# Antibody Fv designs against a Tyzzerella phage head closure protein

Target, the phage head closure protein from Tyzzerella: MLPNILDKKIEVYKNQKSINDLGQTEYKYCLYKKVWANIIPTSTKTSDYIAETDRAEYTFKFILRENSVKELTRDMYFIYKNQRYDIDYFIPNFKNKDRIEVICKLVVE

Starting Fv, with heavy (HC) and light (LC) chains each numbered sequentially: VH: EVKLLESGPGLVAPSESLSITCTISGFSLTTNDVSWIRQPPGKGLEWLGVIESDGDTIFNSLFKSRLSITRDNSKSQVFLEMDSLQTDDTAMYYCAKVSALVGLDYWGQGTSVTVSS VL: EIVMTQSPKFMSTSIGDRVNITCKATQNVDLAVTWYQQKPGQSPQALIFLASNRVTGVPARFTGSGSGTDFTLTINNVKSEDLADYFCLQDITSKLTFGSGTKLEIK

Backbone model:
């Protein structure tokens, strides 16, 4: 059974209209909400024969409570422990409607 | 360049308190977590706890009643306090930076603490 | 709560040999295992993260495998500088647990 505790704090960033220090309207990603999650590393896309590659893709499943972010969209991203995770797609949880599963890719600098 | 450096008392009498300072550079305590780990002589590693970027703490249940972890963000320092030391608390004490991928990616060199009369 | 059990506790080997060190978790930890090397007198350094990915700069003779509850660190073509203690770590939960450790000596 998967871990049943959402014990990790993450930040959700959303592209938003804001006012900069010069009083100008701009669109940029800003912290939208802090939520609790479970974070499960899934498979990597890297070949087993090409370790320590700077092209590695690391995929993580983020499990959140459904009500924690009302209109989660693919153009949002997560921050966890100072690392950015871009949303790839959602997995509906038909058996537990209280949870949403989000497949993310770690952004590697 | 990420660096951590522990500074502690070296020798502590039984039943006294331990205070260790971890001074960090190359990253911010407001965006990163710091864990404490100890290693008794000739033995394995024991995770003690963590102070998270928002100031919340999580402790190993075995030590929770005796531990305190605090910080001063302006001085880039994290503090470990442990009460009621006994001789089996003799160990090397480390602080380490938490990483989402690597667990604990940067470690200090450690500071030796001996509990003896 | 999650216990990580390492085997063997002690191993003596020769230069050029292949060494396997195992780590077994009492609960599913998925891929969330990091392997550390601790040379005498030094602090631990990460070798392998997410069960099988080498940290930058780690020689290719170090490989990691496994998922779920059973994990293996393999050292191919052991060299004298590999004399160290080796530890696994799980971080699937917010409370971290290290394995019991393996001491590797070179004959």
């Amino acid at each position: 059974m998967l871990p049943n505790i959402l014990d990790k704090k993450i930040e959700v960033y959303k592209n938003q209209k804001s006012i900069n220090d010069l009083g100008q309207t701009e669109y940029k990603y800003c912290l939208y909400k802090k939520v609790w999650a479970n974070i499960i590393p899934t498979s990597t896309k890297t070949s087993d024969y090409i370790a320590e590659t700077d092209r590695a893709e690391y995929t993580f499943k983020f499990i959140l409570r459904e009500n924690s972010v009302k209109e989660l969209t693919r153009d949002m991203y997560f921050i966890y422990k100072n690392q950015r995770y871009d949303i790839d797609y959602f997995i509906p949880n038909f058996k537990n409607k209280d949870r949403i599963e989000v497949i993310c890719k770690l952004v590697v600098e | 360049e990420v660096k951590l450096l522990e500074s502690g008392p070296g020798l502590v009498a039984p039943s006294e308190s331990l205070s260790i300072t971890c001074t960090i550079s190359g990253f911010s305590l407001t965006t990163n977590d710091v864990s404490w780990i100890r290693q008794p002589p000739g033995k394995g590693l024991e995770w003690l706890g963590v102070i998270e970027s928002d100031g919340d703490t999580i402790f190993n249940s075995l030590f929770k009643s005796r531990l305190s972890i605090t910080r001063d963000n302006s001085k880039s320092q994290v503090f470990l306090e442990m009460d009621s030391l006994q001789t089996d608390d003799t160990a090397m004490y480390y602080c380490a930076k938490v990483s989402a991928l690597v667990g604990l990616d940067y470690w200090g060199q450690g500071t030796s603490v001996t509990v003896s009369s | 709560e999650i216990v990580m059990t390492q085997s063997p506790k002690f191993m003596s080997t020769s230069i050029g040999d292949r060494v396997n060190i195992t780590c077994k978790a009492t609960q599913n930890v998925d891929l969330a295992v990091t392997w550390y090397q601790q040379k005498p007198g030094q602090s631990p350094q990460a070798l392998i993260f997410l069960a099988s990915n080498r940290v930058t700069g780690v020689p290719a003779r170090f490989t990691g495998s496994g998922s779920g509850t059973d994990f293996t660190l393999t050292i191919n073509n052991v060299k004298s500088e590999d004399l160290a203690d080796y530890f696994c770590l799980q971080d699937i939960t917010s409370k971290l647990t290290f394995g019991s450790g393996t001491k590797l000596e070179i004959k």

All structures and binding outcomes described here are computational predictions, not measurements.

## CDR-L1, CDR-L2 and the CDR3 loops

Under LC L31F + LC L50P, predicted affinity for the target drops sharply. In the parent, here the starting Fv, LC L31 rests against target P41 and T42, and LC L50 against P41 and Y58 (residues without a chain label belong to the target). The variant yields no reliable model of the complex. A bulky ring and a backbone-constraining proline may both fit poorly around P41.

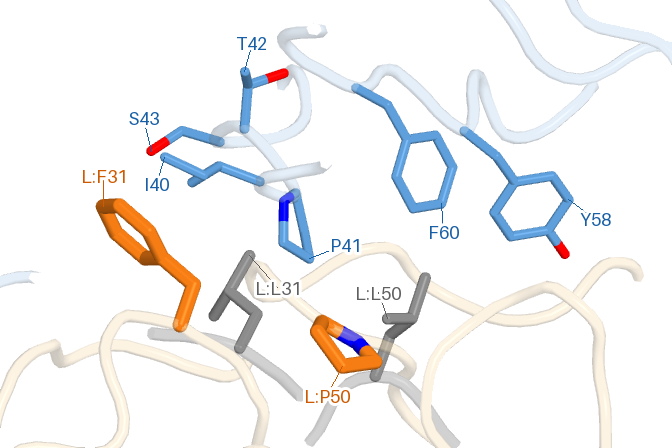
LC L31F + LC L50P near target P41, T42 and Y58, with old side chains gray, new ones orange and target residues blue. In every panel, a dashed line is a polar contact in that particular model; only those that persist from model to model count as bonds in the text.

After HC L104F + LC K95I, the binder is predicted to hold the target more tightly than the parent does. Neither position, in CDR-H3 and CDR-L3 respectively, touches the target consistently before or after, so contacts do not explain the gain. This design becomes the parent.

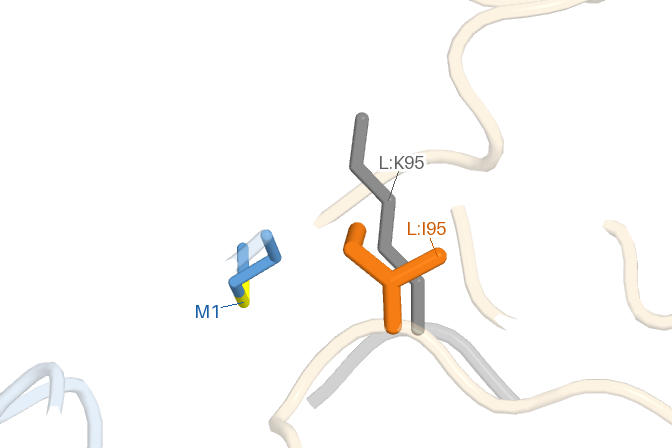
LC K95I with target M1.

## The D7–K9 and P41–T44 strands

The design carrying HC D56L + LC N53T is predicted to bind far less well than the parent. In CDR-H2, HC D56 forms a salt bridge with K9, whereas leucine only grazes W36, and the bridge from HC E52 to K9 also disappears. LC position 53 trades T44 for Y58, and LC L31 loses T42. Stripping negative charge from around the lysine is a plausible cause.

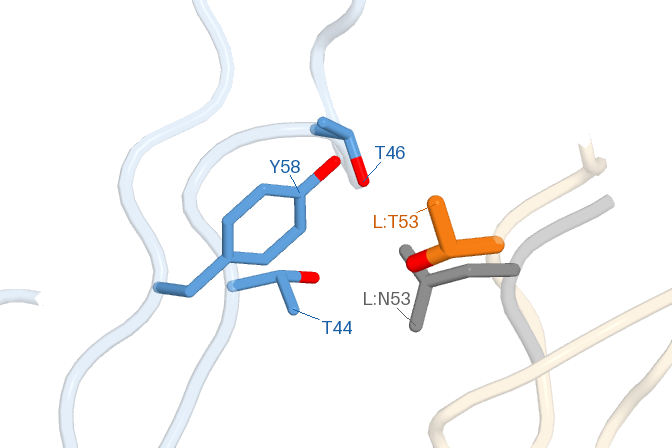
LC N53T with target T44, T46 and Y58.

Under LC L31V + LC S94R, modelled affinity falls steeply. The shorter valine keeps P41 but no longer reaches T42. In CDR-L3, LC S94 hydrogen-bonds with D7 through both backbone and side chain, while arginine retains only the bond to the D7 backbone and some packing. Despite its opposite charge it forms no salt bridge, suggesting that close fit matters more here.

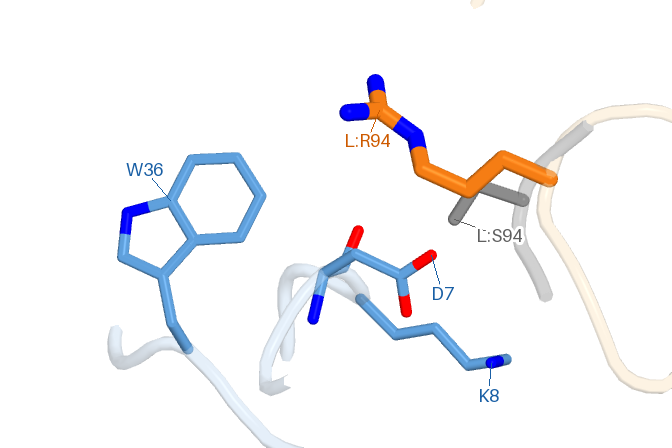
LC S94R with target D7, K8 and W36.

After LC L31F + LC A32S, the modelled grip on the target is looser than the parent's. Phenylalanine only brushes P41 and T42, where leucine sits firmly, and serine largely gives up the alanine's contact with P41. The proline ring seems to suit compact nonpolar neighbors better than added bulk or polarity.

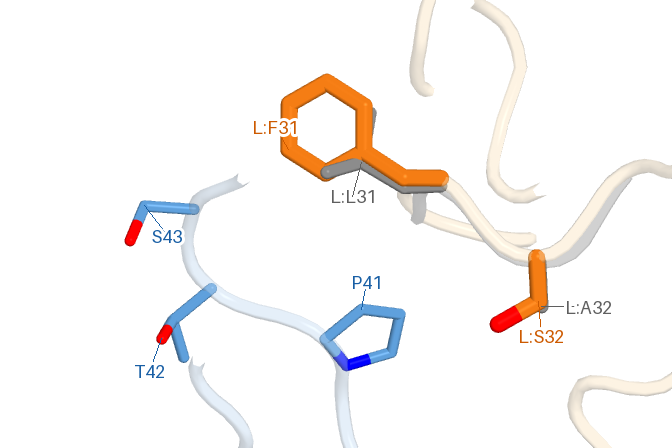
LC L31F + LC A32S with target P41, T42 and S43.

With LC L31Q + LC I95N, the binder is expected to fall far short of the parent. No dependable bound structure emerges. Glutamine replaces the leucine lying on P41 and T42 with a polar amide, a likely mismatch, although the loss of LC I95, which has no stable target contact, may also contribute.

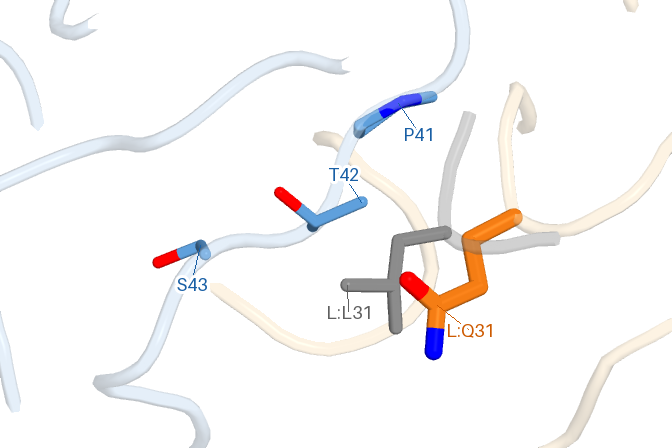
LC L31Q with target P41, T42 and S43.

Under LC N53H + LC T93N, predicted affinity declines sharply. Histidine keeps the asparagine's contact with T44 and adds Y58. LC position 93 stays marginal, still skimming D7 and K8 but no longer L2. These small shifts do not account for so large a loss.

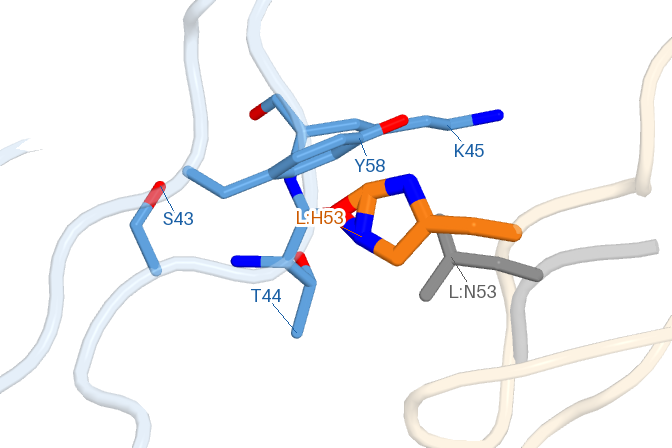
LC N53H with target S43, T44, K45 and Y58.

## CDR-H1, CDR-H2 and the I40 surface

After HC T31S + HC D56E, the binder is predicted to hold on more loosely than the parent. Serine, like threonine, only just reaches N82. Glutamate preserves the charge at HC position 56 yet loses the salt bridge to K9, and HC E52 again loses its bridge too. This acidic cluster appears to depend on side-chain length as well as charge.

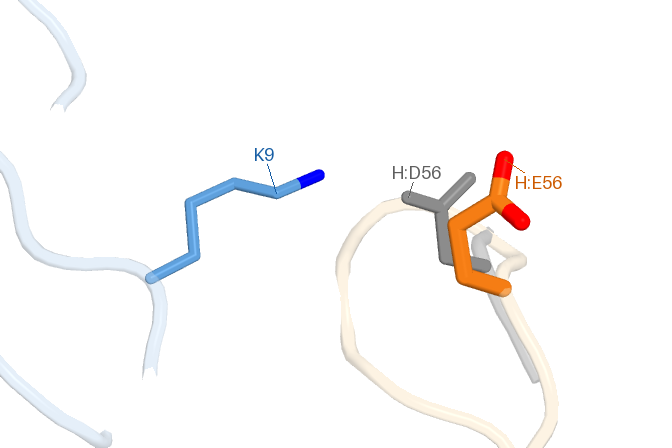
HC D56E with target K9.

The design carrying HC T31R + LC D30Y outperforms the parent in predicted binding. The long, positively charged arginine replaces a faint contact with N82 by a salt bridge to E11. Tyrosine lies against I40 as aspartate does, but offers that hydrophobic side chain an aromatic face in place of a charge. Either substitution could help, and both are carried forward in the new parent.

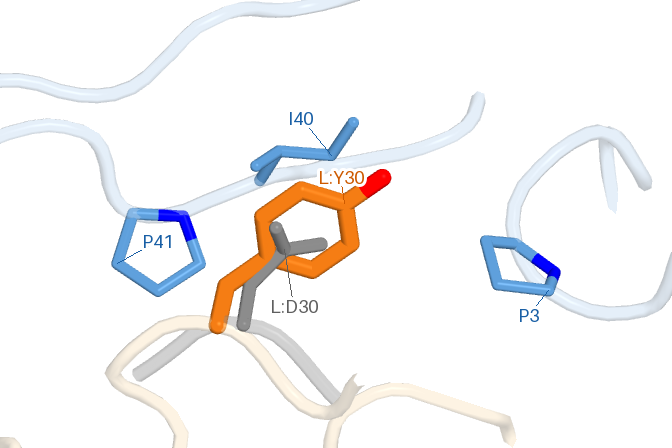
LC D30Y with target P3, I40 and P41.

Under LC Y30D + LC I95K, computed affinity goes down by a wide margin. Both positions revert to their starting residues. Aspartate still meets I40 and lysine has no lasting target contact, but LC L31 loses S43 and LC A32 loses P41. CDR-L1 may be less well seated, even with HC R31 retained.

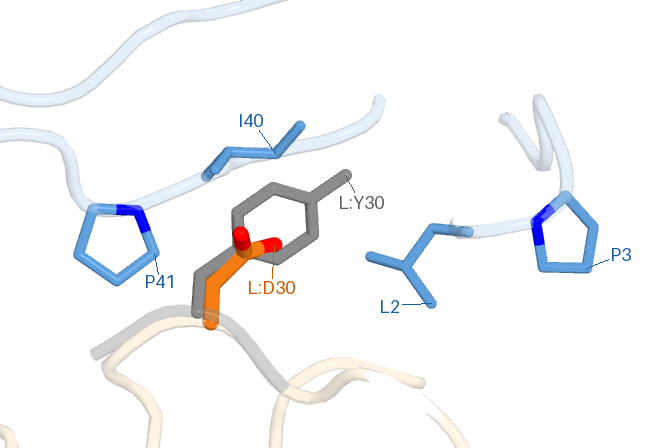
LC Y30D with target L2, P3, I40 and P41.

## CDR-H3 and the light-chain contacts

After HC V98L + LC S94E, the predicted hold on the target is weaker than the parent's. Leucine maintains the valine's contact with K81. Glutamate gives up the serine's hydrogen bonds with D7 and places a like charge beside it, a probable penalty. Its new hydrogen bond to Y80, another from LC N53 to T44, and added contacts of HC A100 with Y80 and K81 do not compensate.

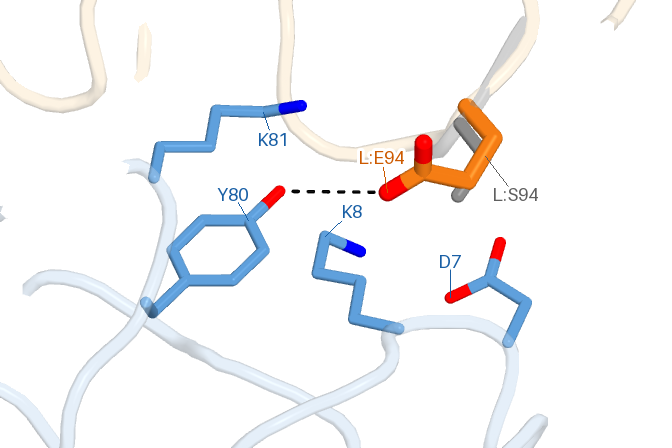
LC S94E with target D7, K8, Y80 and K81.

With HC L101G + LC S52Q, the binder is expected to underperform the parent. Glycine removes the side chain that meets L106, while LC position 52 remains at the fringe of T44. HC A100 gains Y80 and K81 and exchanges packing against Q83 for a backbone hydrogen bond, and LC S94 no longer nestles against D7. Lost hydrophobic contact and a more flexible CDR-H3 are plausible causes.

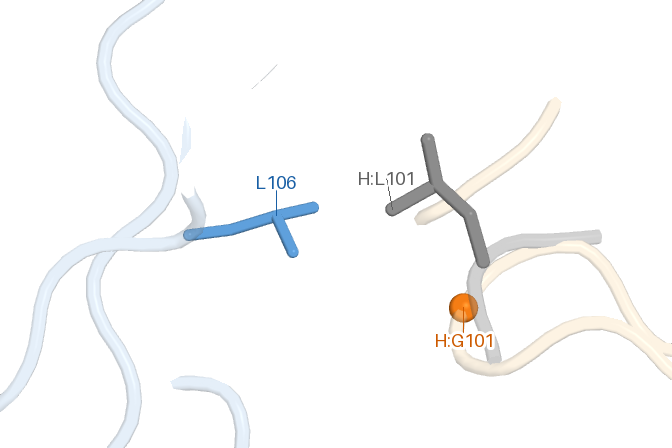
HC L101G with target L106.

Under LC Y30F + LC S52T, predicted affinity holds about steady. Phenylalanine covers I40 as tyrosine does, which suggests that the hydroxyl is dispensable. Threonine, like serine, hardly engages T44. The parent is retained.

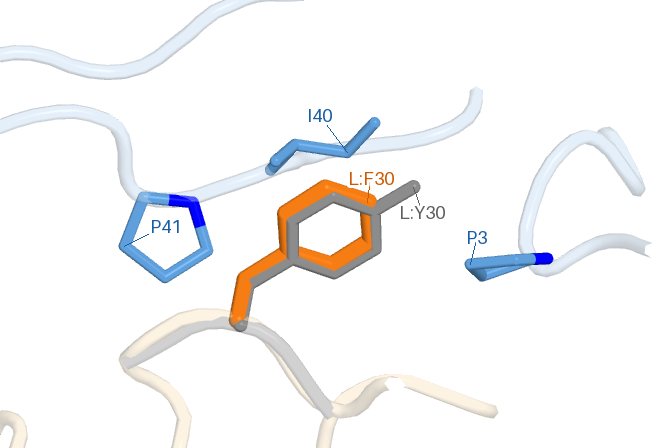
LC Y30F with target P3, I40 and P41.

After HC F104L + LC Y30D, the binder is modelled as holding on less tightly than the parent. HC position 104 still has no regular target contact, and aspartate still meets I40. LC A32 loses P41 and LC S94 loses packing against D7, although HC A100 gains Y80 and K81 and HC L101 gains F60. Both designs containing LC Y30D lose the LC A32 contact, consistent with the ring helping to position CDR-L1, but neither isolates the substitution.

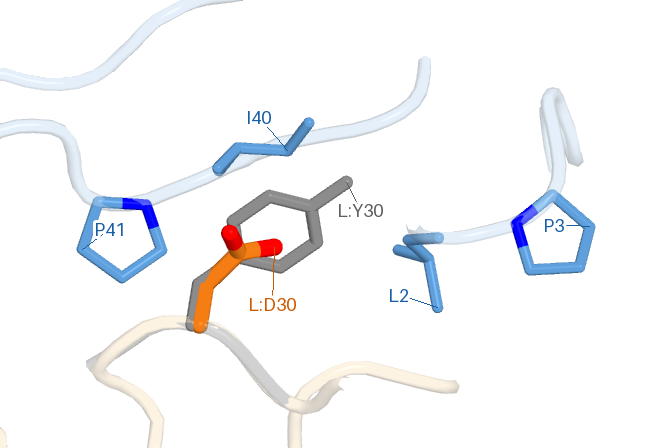
LC Y30D with target L2, P3, I40 and P41.

The design carrying LC Q27A + LC S52L roughly matches the parent in predicted binding. Alanine drops the glutamine's glancing contacts with L2 and P3, and leucine is as peripheral to T44 as serine. LC S94 loses a hydrogen bond to D7 without evident cost. Both substituted positions appear tolerant, and the parent is unchanged.

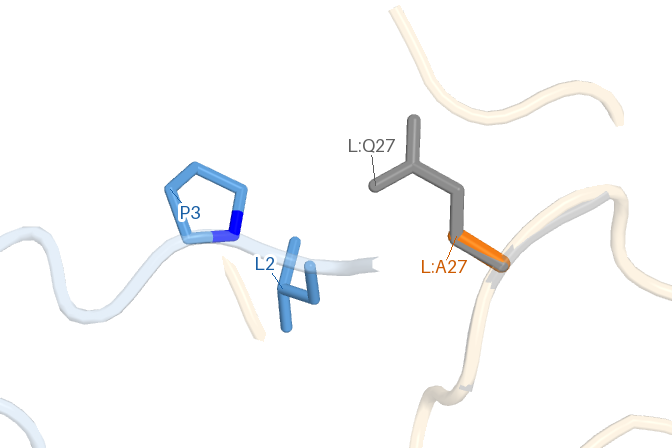
LC Q27A with target L2 and P3.

Under HC D54I + LC L50R, modelled affinity is far lower. Isoleucine touches K9 but cannot replace the aspartate's salt bridge, and the HC E52 bridge is lost as well. Arginine keeps the leucine's contacts with P41, Y58 and F60, loses T44, and hydrogen-bonds to the backbone of T42 and T59. HC L101 gains Y58 and F60, while LC L31 loses S43. The new contacts probably cannot offset weaker pairing with K9 and a charge placed in a largely nonpolar patch.

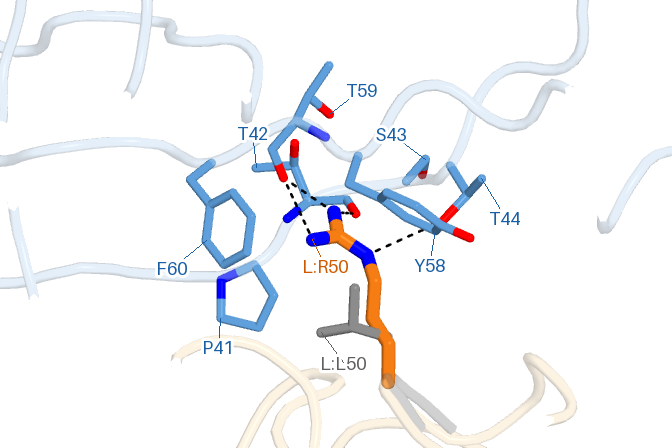
LC L50R with target P41, T42, T44, Y58, T59 and F60.

## The complete interface

The best design combines HC T31R + HC L104F + LC D30Y + LC K95I. It is predicted to bind far better than the starting Fv, and its interface is modelled with confidence.

Final sequence: VH: EVKLLESGPGLVAPSESLSITCTISGFSLTRNDVSWIRQPPGKGLEWLGVIESDGDTIFNSLFKSRLSITRDNSKSQVFLEMDSLQTDDTAMYYCAKVSALVGFDYWGQGTSVTVSS VL: EIVMTQSPKFMSTSIGDRVNITCKATQNVYLAVTWYQQKPGQSPQALIFLASNRVTGVPARFTGSGSGTDFTLTINNVKSEDLADYFCLQDITSILTFGSGTKLEIK

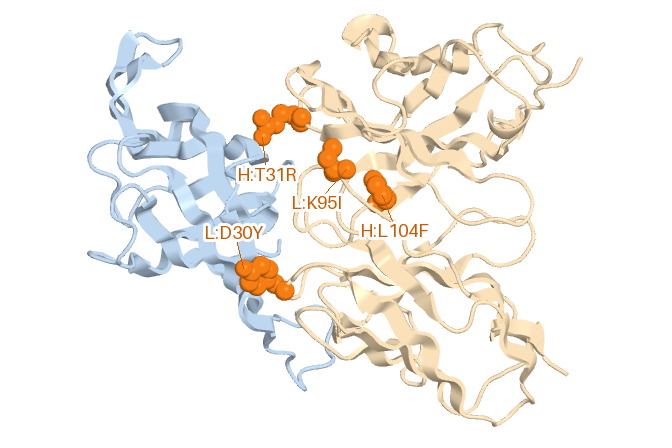
The final complex, with the target pale blue, the binder pale orange and side chains that differ from the start as orange spheres.

Because substitutions come in pairs, the preferences at individual positions are inferences. On the charged side of the site, the predictions favor HC E52, HC D54 and HC D56 around K9, and a long basic residue, HC R31, reaching E11. Nearby, HC N32 hydrogen-bonds to N82. A small hydrogen-bonding residue at LC S94 suits D7, supported by a backbone bond from LC I92 to K8.

Across I40, P41, Y58 and F60, the predictions favor nonpolar side chains: tyrosine or phenylalanine at LC position 30, LC L31, LC A32, and LC L50 beside the framework residue LC F49. LC N53 borders this patch at T44. In CDR-H3, HC V98, HC A100 and HC L101 supply aliphatic contacts to K81, Q83 and L106. HC F104 and LC I95 are favored together without steady target contact, while LC positions 27 and 52 appear permissive.

The predictions argue against lengthening HC D56 or neutralizing the acids around K9, putting a long charged residue of either sign at LC position 94, changing the size or polarity of the leucines around P41, and removing the HC L101 side chain. Additional contacts alone do not signal better predicted binding when these interactions are disturbed.